A glutamate stood out on one helix of the target, a stress-response A/B barrel domain-containing protein from Dikarya. In the starting complex, aromatic rings and arginines from a 74-residue minibinder gathered around it, and the binder's second and third helices extended over the neighboring surface.

Target sequence: MVVIHIVLFQFQSGLATEVVDQACKSVLALKHRCIHPHTGNPYIVSFRGGKDHSPENKQHGISHGFVAEFESLADRDYYVSQDPVHLGLGKELDPLVEKVLVVDLTGDVV

Starting binder: HRFLRFIMRLFRRMRDEIRRLARRGRRRAAERLLLLAWLIYRRARERADDEDEEELWRFFRRLFREMIRIVEGQ

A model of the two together, with the target as the first chain:
């Protein structure tokens, strides 16, 4: 069952554009850097994201959004709580972000 | 640990230089030092053992937020 992982960032105001760009590139790089411990292969199905440009004015401070896909709950659980690449990036990004919102869902299930 | 103390001292010097540049209206130069500080932190994290990494993280998150405020004019 595919798991959709949605992450919305509000970066701190005053960050140089170059810092935000590098942070975003690092997030997208997780797709190839995160390796499954049993297979030795990448396990994130897709990882997309970028800067908000919605005209509806409902961002509530969010500046960037990212969407990842996992093949299973087990892969998502490993990513969230154990993957050293993901956890390390979290600590690197912590000083840069004001707010993070995370929503996980299984597609087409209500 | 000697590496951790060296890195922390380097970050304090960078914050002081960011402050000097900001006071002189050199905002773009201060912003480049902000980027450099974050890149150095990323590299230093990779070299630190688990205990030093935790101490570095707590130190850097507080100091980097101060650097951001200085660049903003806080």
């Amino acid at each position: 069952m595919v798991v959709i992982h949605i992450v919305l960032f509000q970066f701190q105001s005053g960050l140089a554009t170059e810092v935000v760009d590098q942070a975003c590139k690092s997030v997208l790089a997780l797709k190839h850097r995160c390796i499954h411990p049993h297979t030795g292969n990448p396990y994130i199905v897709s990882f997309r994201g970028g800067k908000d440009h919605s005209p509806e004015n409902k961002q509530h401070g969010i500046s960037h959004g990212f969407v990842a896909e996992f093949e299973s709950l087990a892969d998502r659980d490993y990513y969230v709580s154990q993957d050293p690449v993901h956890l390390g990036l979290g600590k690197e990004l912590d000083p840069l972000v004001e707010k993070v919102l995370v929503v996980d869902l299984t597609g087409d299930v209500v | 640990h000697r590496f951790l103390r060296f890195i922390m001292r380097l970050f304090r010097r960078m914050r002081d230089e960011i402050r000097r540049l900001a006071r002189r209206g050199r905002r773009r130069a201060a912003e480049r030092l902000l980027l450099l500080a974050w890149l150095i932190y990323r590299r230093a994290r990779e070299r630190a053992d688990d205990e030093d990494e935790e101490e570095l993280w707590r130190f850097f998150r507080r100091l980097f937020r101060e650097m951001i405020r200085i660049v903003e004019g806080q």

All structures, and all judgments of whether a substitution strengthened, weakened or maintained binding, were computed rather than measured. Each design was made from the running best, initially the starting binder, and compared with it.

## Design 1: Position 38

The substitution p.Trp38Thr replaced a tryptophan on binder helix 2 that lay against target Val19, Gln22, Ala23 and Leu96 and hydrogen-bonded to the backbone of that glutamate, Glu92. The design ranked far lower and was dropped. It could not be placed reliably on the target, probably because threonine was too small to span the surface covered by the indole ring.

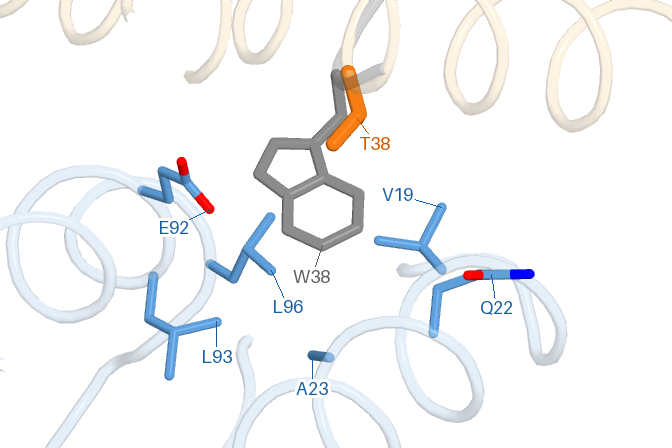
The substitution p.Trp38Thr is overlaid on the earlier pose near target Val19, Glu92 and Leu96, with the old side chain gray, the new one orange and target residues blue. Each close-up shows one of several predicted models, with close polar atoms joined by dashes; the text goes by what most predictions agree on, which may be fewer bonds.

## Design 2: Positions 42 and 45

Both arginines changed in p.Arg42Leu/p.Arg45Thr formed salt bridges with target Glu92. Binder Arg42 also hydrogen-bonded to target Ser26, and binder Arg45 to the backbone of target Gly88. The pair was expected to reduce affinity and was not kept. No dependable complex emerged; lost charge pairing was a plausible cause, though neither substitution could be blamed separately.

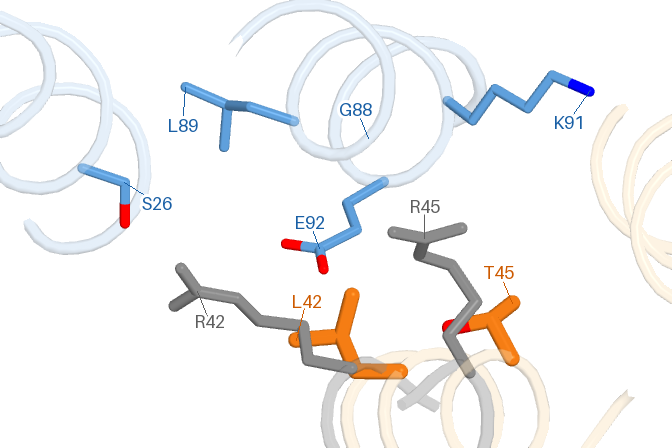
The pair p.Arg42Leu/p.Arg45Thr appears with target Ser26, Gly88 and Glu92.

## Design 3: Position 64

On binder helix 3, p.Phe64Trp enlarged a ring that touched target Leu15, Pro95 and Leu96. This design was predicted to bind more weakly, so phenylalanine stayed. Its position on the target was uncertain, but the hydrophobic patch may have lacked room for an indole.

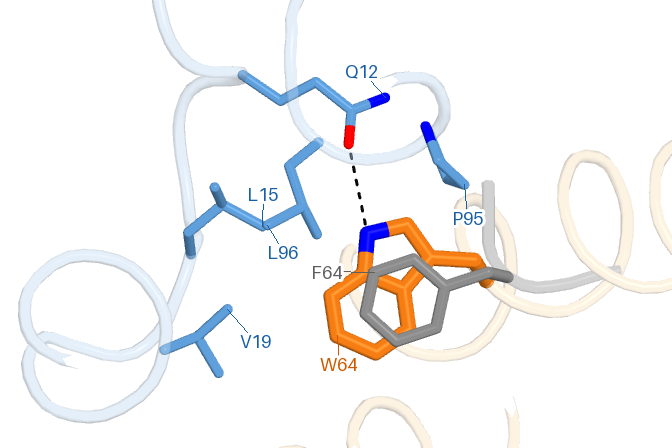
Target Leu15, Pro95 and Leu96 are drawn around p.Phe64Trp.

## Design 4: Positions 64 and 72

In p.Phe64Leu/p.Glu72Arg, the same phenylalanine changed along with a glutamate that hydrogen-bonded to the backbone of target Gly14. The design ranked about level with the running best, which was retained. Binder Leu64 touched only target Pro95, while the new arginine hydrogen-bonded to target Ser13 and lay against Gly14. Either the aromatic ring was dispensable or the substitutions offset each other.

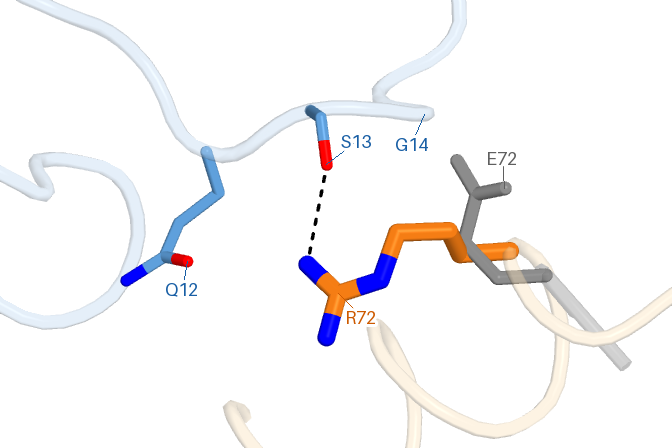
The substitution p.Glu72Arg appears beside target Gln12, Ser13 and Gly14.

## Design 5: Position 57

Binder Trp57 rested on target Lys91 and Asp94, hydrogen-bonding to the latter. With p.Trp57Arg, the design ranked higher and became the running best. Arginine formed a salt bridge with target Asp94, suggesting that this acidic spot preferred a complementary charge to a large ring. Binder Trp38 and Tyr41 also gained packing, although binder Glu54 lost its salt bridge to target Lys91.

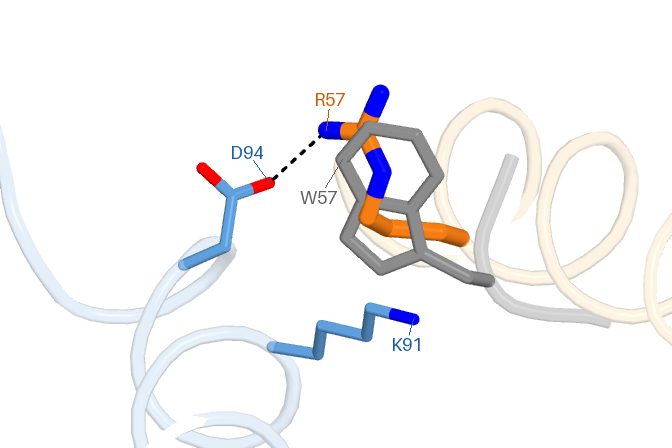
Target Lys91 and Asp94 are shown with p.Trp57Arg.

## Design 6: Position 38

Binder Trp38, whose packing now extended to target Glu92 and Leu93, was exchanged for an aliphatic residue in p.Trp38Leu. Predicted binding was much weaker, and tryptophan was retained. No reliable arrangement of the chains was found. Hydrophobicity alone seemed insufficient, since leucine offered neither a broad, flat face nor a side-chain hydrogen-bond donor.

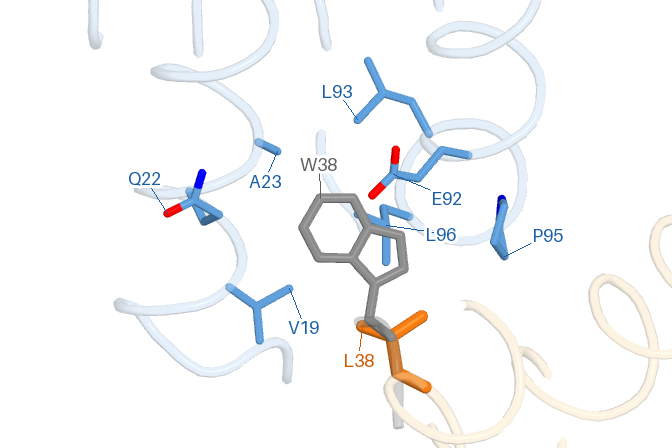
The substitution p.Trp38Leu appears among target Val19, Ala23, Leu93 and Leu96.

## Design 7: Position 38

The substitution p.Trp38Val put a still shorter side chain where tryptophan bridged the target helices bearing Ala23 and Leu93. It too ranked far lower and was discarded. The binding geometry was again unresolved. Valine resembles threonine in shape but is nonpolar, so their shared outcome pointed to the missing indole more than to unwanted polarity.

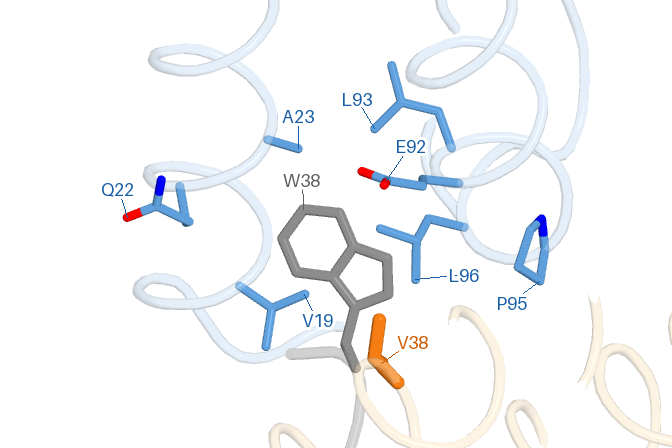
Target Gln22, Ala23, Glu92 and Leu93 are drawn around p.Trp38Val.

## Design 8: Position 42

Made alone, p.Arg42Leu removed the binder's link between target Ser26 and Glu92. It was expected to reduce affinity sharply and was set aside. Although the resulting contacts could not be established, leucine could supply neither the hydrogen bond nor the salt bridge, which probably explained the loss. Why the earlier double substitution had cost less, on a different background, remained unclear.

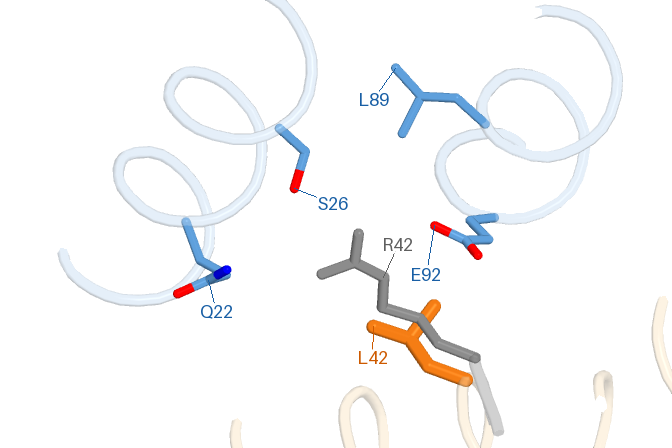
The substitution p.Arg42Leu is shown with target Ser26, Leu89 and Glu92.

## Design 9: Position 41

The tyrosine replaced in p.Tyr41Val hydrogen-bonded to the backbone of target Lys91 and leaned on Glu92 and Pro95. The design ranked lower and went no further. Valine reached only target Glu92, and binder Arg42 lost its hydrogen bond to target Ser26. Tyrosine's length and hydroxyl apparently helped seat the helix.

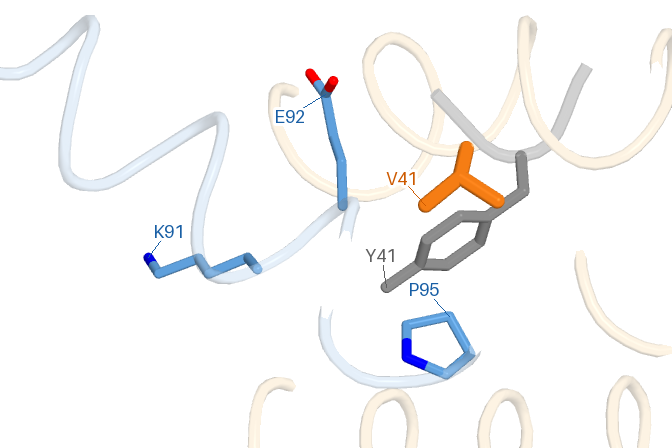
Target Lys91, Glu92 and Pro95 appear beside p.Tyr41Val.

## Design 10: Position 61

Binder Arg61 formed a salt bridge with target Asp94 and touched Pro95. Its replacement, p.Arg61Met, was predicted to weaken binding and was not adopted. Methionine contacted both target residues but could not pair with the carboxylate, suggesting that packing was no substitute for charge here.

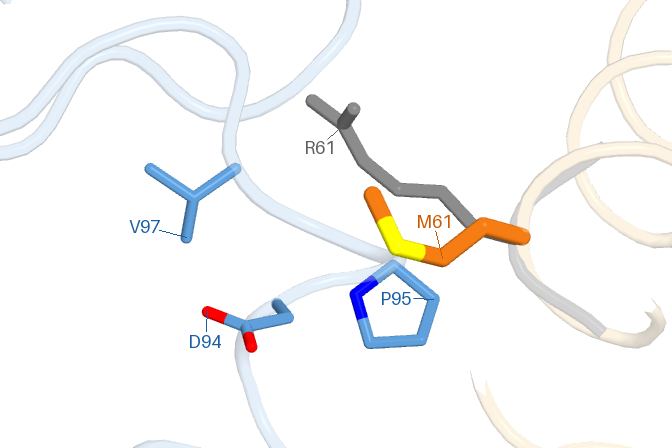
The substitution p.Arg61Met appears with target Asp94, Pro95 and Val97.

## Design 11: Position 34

At the edge of the interface, p.Leu34Ile altered a leucine that only grazed target Ala16 and Val19. The design was predicted to bind more tightly and became the running best, carrying Ile34 alongside Arg57. Isoleucine made no persistent contact with the target, and binder Trp38 lost its packing against target Glu92. The contacts did not explain the gain.

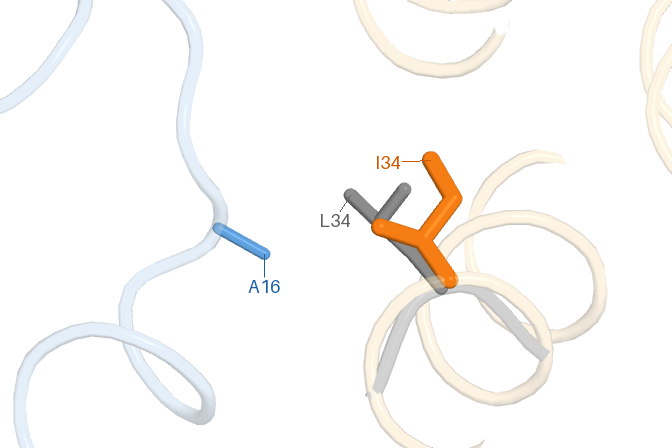
Target Ala16 is drawn near p.Leu34Ile.

## Design 12: Position 68

The substitution p.Ile68Met changed a residue lying against the target loop at Gly14 and Leu15. It ranked lower, leaving isoleucine in place. Methionine touched the same residues, so the contacts offered no clear cause; its more flexible chain may have been costlier to immobilize.

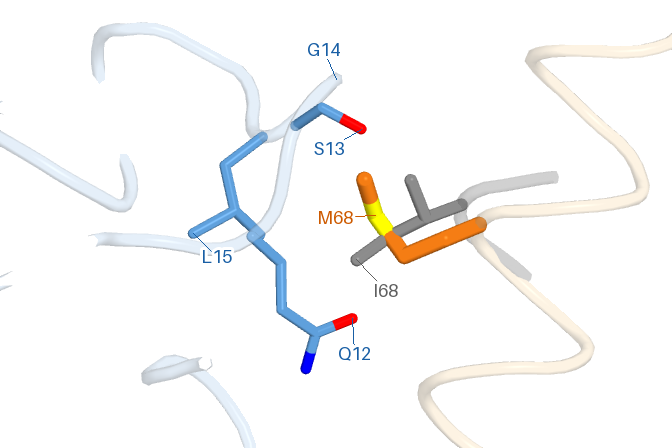
The substitution p.Ile68Met is shown beside target Gly14 and Leu15.

## Design 13: Position 42

With p.Arg42Asn, a short, neutral amide replaced the arginine joining target Ser26 and Glu92. Affinity was expected to fall, and the running best stood. Asparagine still touched target Glu92 but made neither the salt bridge nor the hydrogen bond to Ser26. Polarity without reach or charge appeared inadequate.

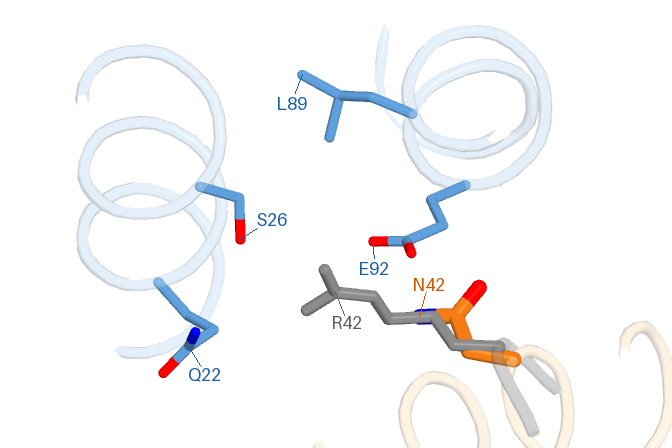
Target Gln22, Ser26 and Glu92 appear around p.Arg42Asn.

## Design 14: Position 61

In the running best, binder Arg61 engaged target Asp94 through both a salt bridge and a backbone hydrogen bond. The design carrying p.Arg61Phe ranked lower and was rejected. Phenylalanine settled against target Asp94 and Pro95 without either polar interaction. As with methionine, the likely cost was the missing positive charge.

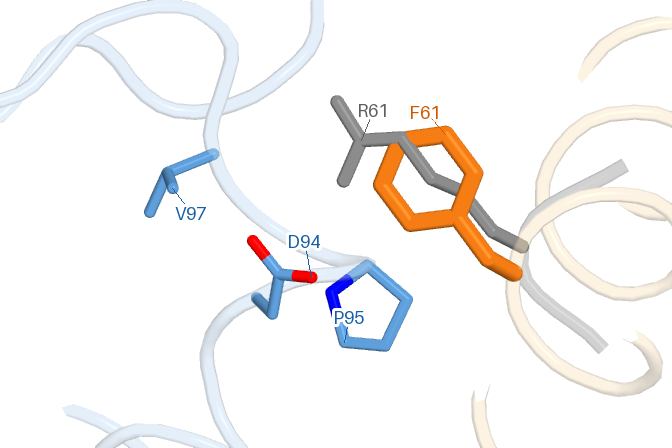
The substitution p.Arg61Phe is drawn with target Asp94, Pro95 and Val97.

## Design 15: Positions 38 and 42

The pair p.Trp38Tyr/p.Arg42Val replaced the tryptophan covering target Gln22, Ala23, Leu93 and Leu96 and the arginine linking target Ser26 and Glu92. Weaker binding was predicted, and neither substitution was kept. Tyrosine preserved the hydrogen bond to the target Glu92 backbone but packed only against Leu96, while valine touched Glu92 without charge pairing. Either loss could have contributed.

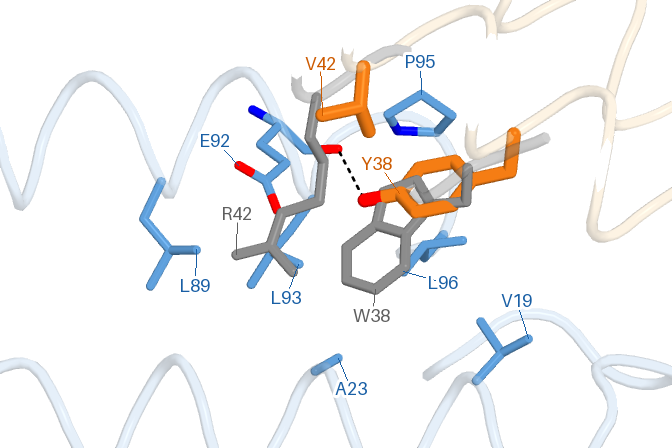
Target Ala23, Glu92, Leu93 and Leu96 are shown with p.Trp38Tyr/p.Arg42Val.

## Design 16: Positions 61 and 64

In p.Arg61Lys/p.Phe64Val, the arginine paired with target Asp94 changed together with the phenylalanine resting on target Leu15, Pro95 and Leu96. The design ranked far higher, and both substitutions entered the running best. Lysine kept the salt bridge and touched target Pro95, whereas valine contacted only Leu96. Binder Leu35 also reached target Gln22. Reducing bulk while preserving charge may have let the helices settle better, but neither substitution was tested alone.

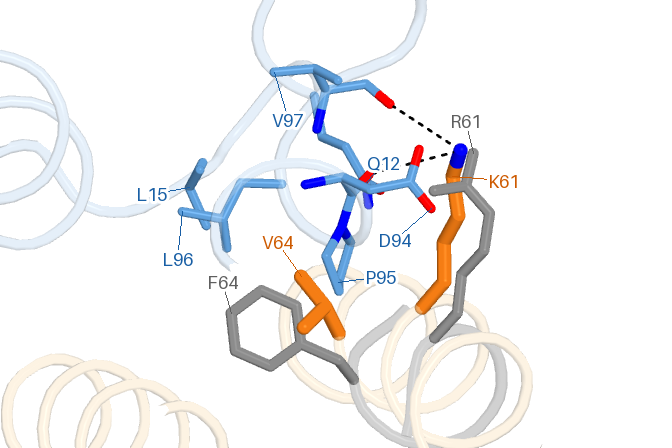
The pair p.Arg61Lys/p.Phe64Val appears with target Leu15, Asp94, Pro95 and Leu96.

## Design 17: Positions 42 and 64

The combination p.Arg42Asn/p.Val64Ile shortened the residue spanning target Ser26 and Glu92 and enlarged the valine touching target Leu96. It was expected to reduce affinity and was not carried forward. Asparagine merely touched target Glu92, and isoleucine contacted Pro95 instead of Leu96. Binder Arg43 gained a salt bridge to target Glu92, apparently without fully compensating. Because p.Arg42Asn had already ranked lower alone, isoleucine's effect remained uncertain.

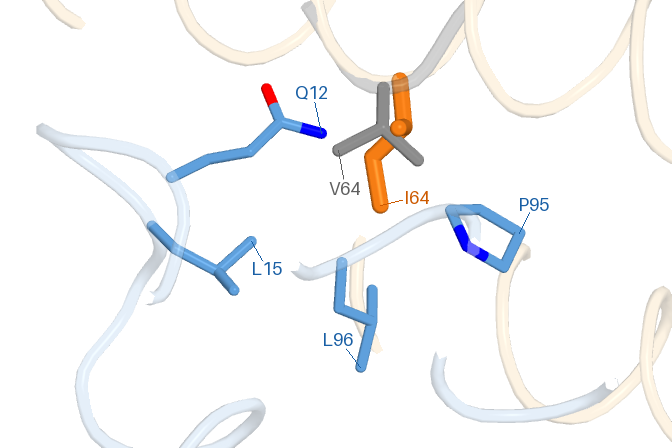
Target Leu15, Pro95 and Leu96 are drawn near p.Val64Ile.

## Design 18: Position 35

Binder Leu35 lay across target Val19 and Gln22. With p.Leu35Thr, the design was predicted to bind far more weakly, so leucine remained. Threonine touched only target Val19. Binder Glu31 and Trp38 also lost contact with target Ala16 and Ala23, respectively, and binder Arg42 lost its hydrogen bond to target Ser26. The shorter, more polar residue seemed to loosen much of helix 2 from the target.

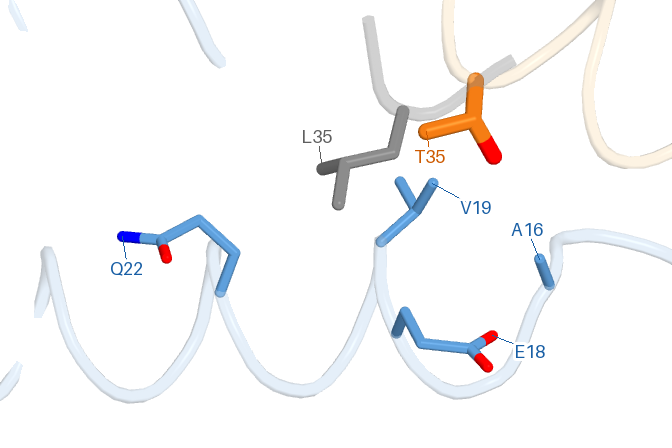
The substitution p.Leu35Thr appears beside target Ala16, Val19 and Gln22.

## Design 19: Position 34

The substitution p.Ile34Gln introduced an amide where isoleucine now just brushed target Val19. Predicted affinity was essentially unchanged, and the running best kept isoleucine. Glutamine hydrogen-bonded to the backbone of target Ala16 and rested against Val19. The cost of stripping water from the amide may have canceled the benefit of these contacts.

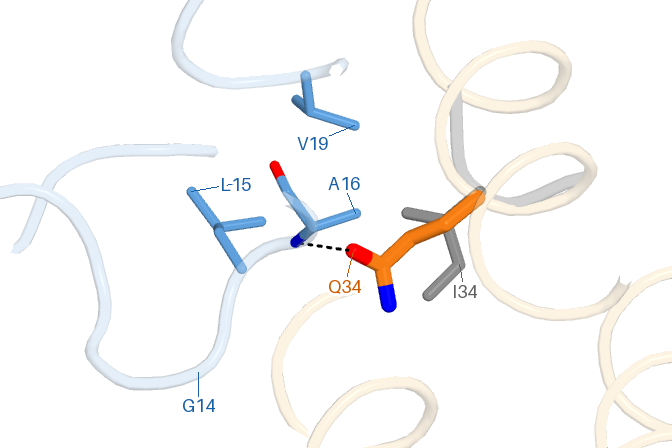
Target Ala16 and Val19 are shown with p.Ile34Gln.

## The resulting binder

The best design overall was design 16: HRFLRFIMRLFRRMRDEIRRLARRGRRRAAERLILLAWLIYRRARERADDEDEEELRRFFKRLVREMIRIVEGQ

It carried p.Leu34Ile/p.Trp57Arg/p.Arg61Lys/p.Phe64Val and ranked far higher than the starting binder, with a confidently predicted interface.

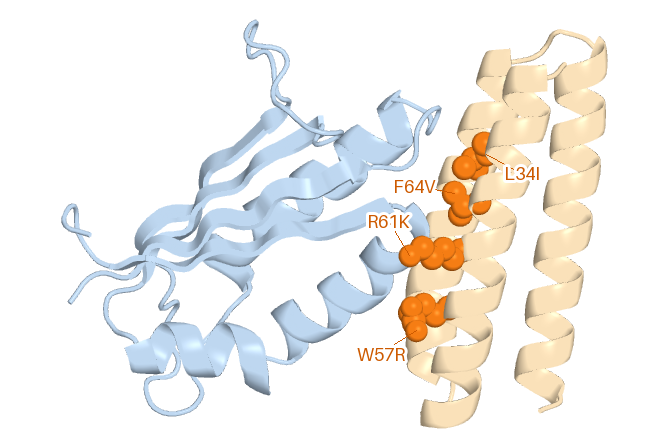
The final complex is shown with the target pale blue, the binder pale orange and side chains differing from the start as orange spheres.

On binder helix 2, the predictions favored a large aromatic hydrogen-bond donor, Trp38, bridging the target helices, with hydrophobic Leu35 against target Val19 and Gln22 and Tyr41 reaching the backbone of target Lys91. They also favored the long, positive Arg42 between target Ser26 and Glu92. Binder Arg45 shared that glutamate but was never varied alone.

On helix 3, the predictions favored positive side chains at binder positions 57 and 61 facing target Asp94, a compact valine at 64 when paired with Lys61, and isoleucine over methionine at 68. Peripheral binder position 34 accepted isoleucine or glutamine. The changes to avoid, by the same predictions, were shrinking binder residues 35, 38 or 41, removing the charge at 42 or 61, and placing tryptophan at 64.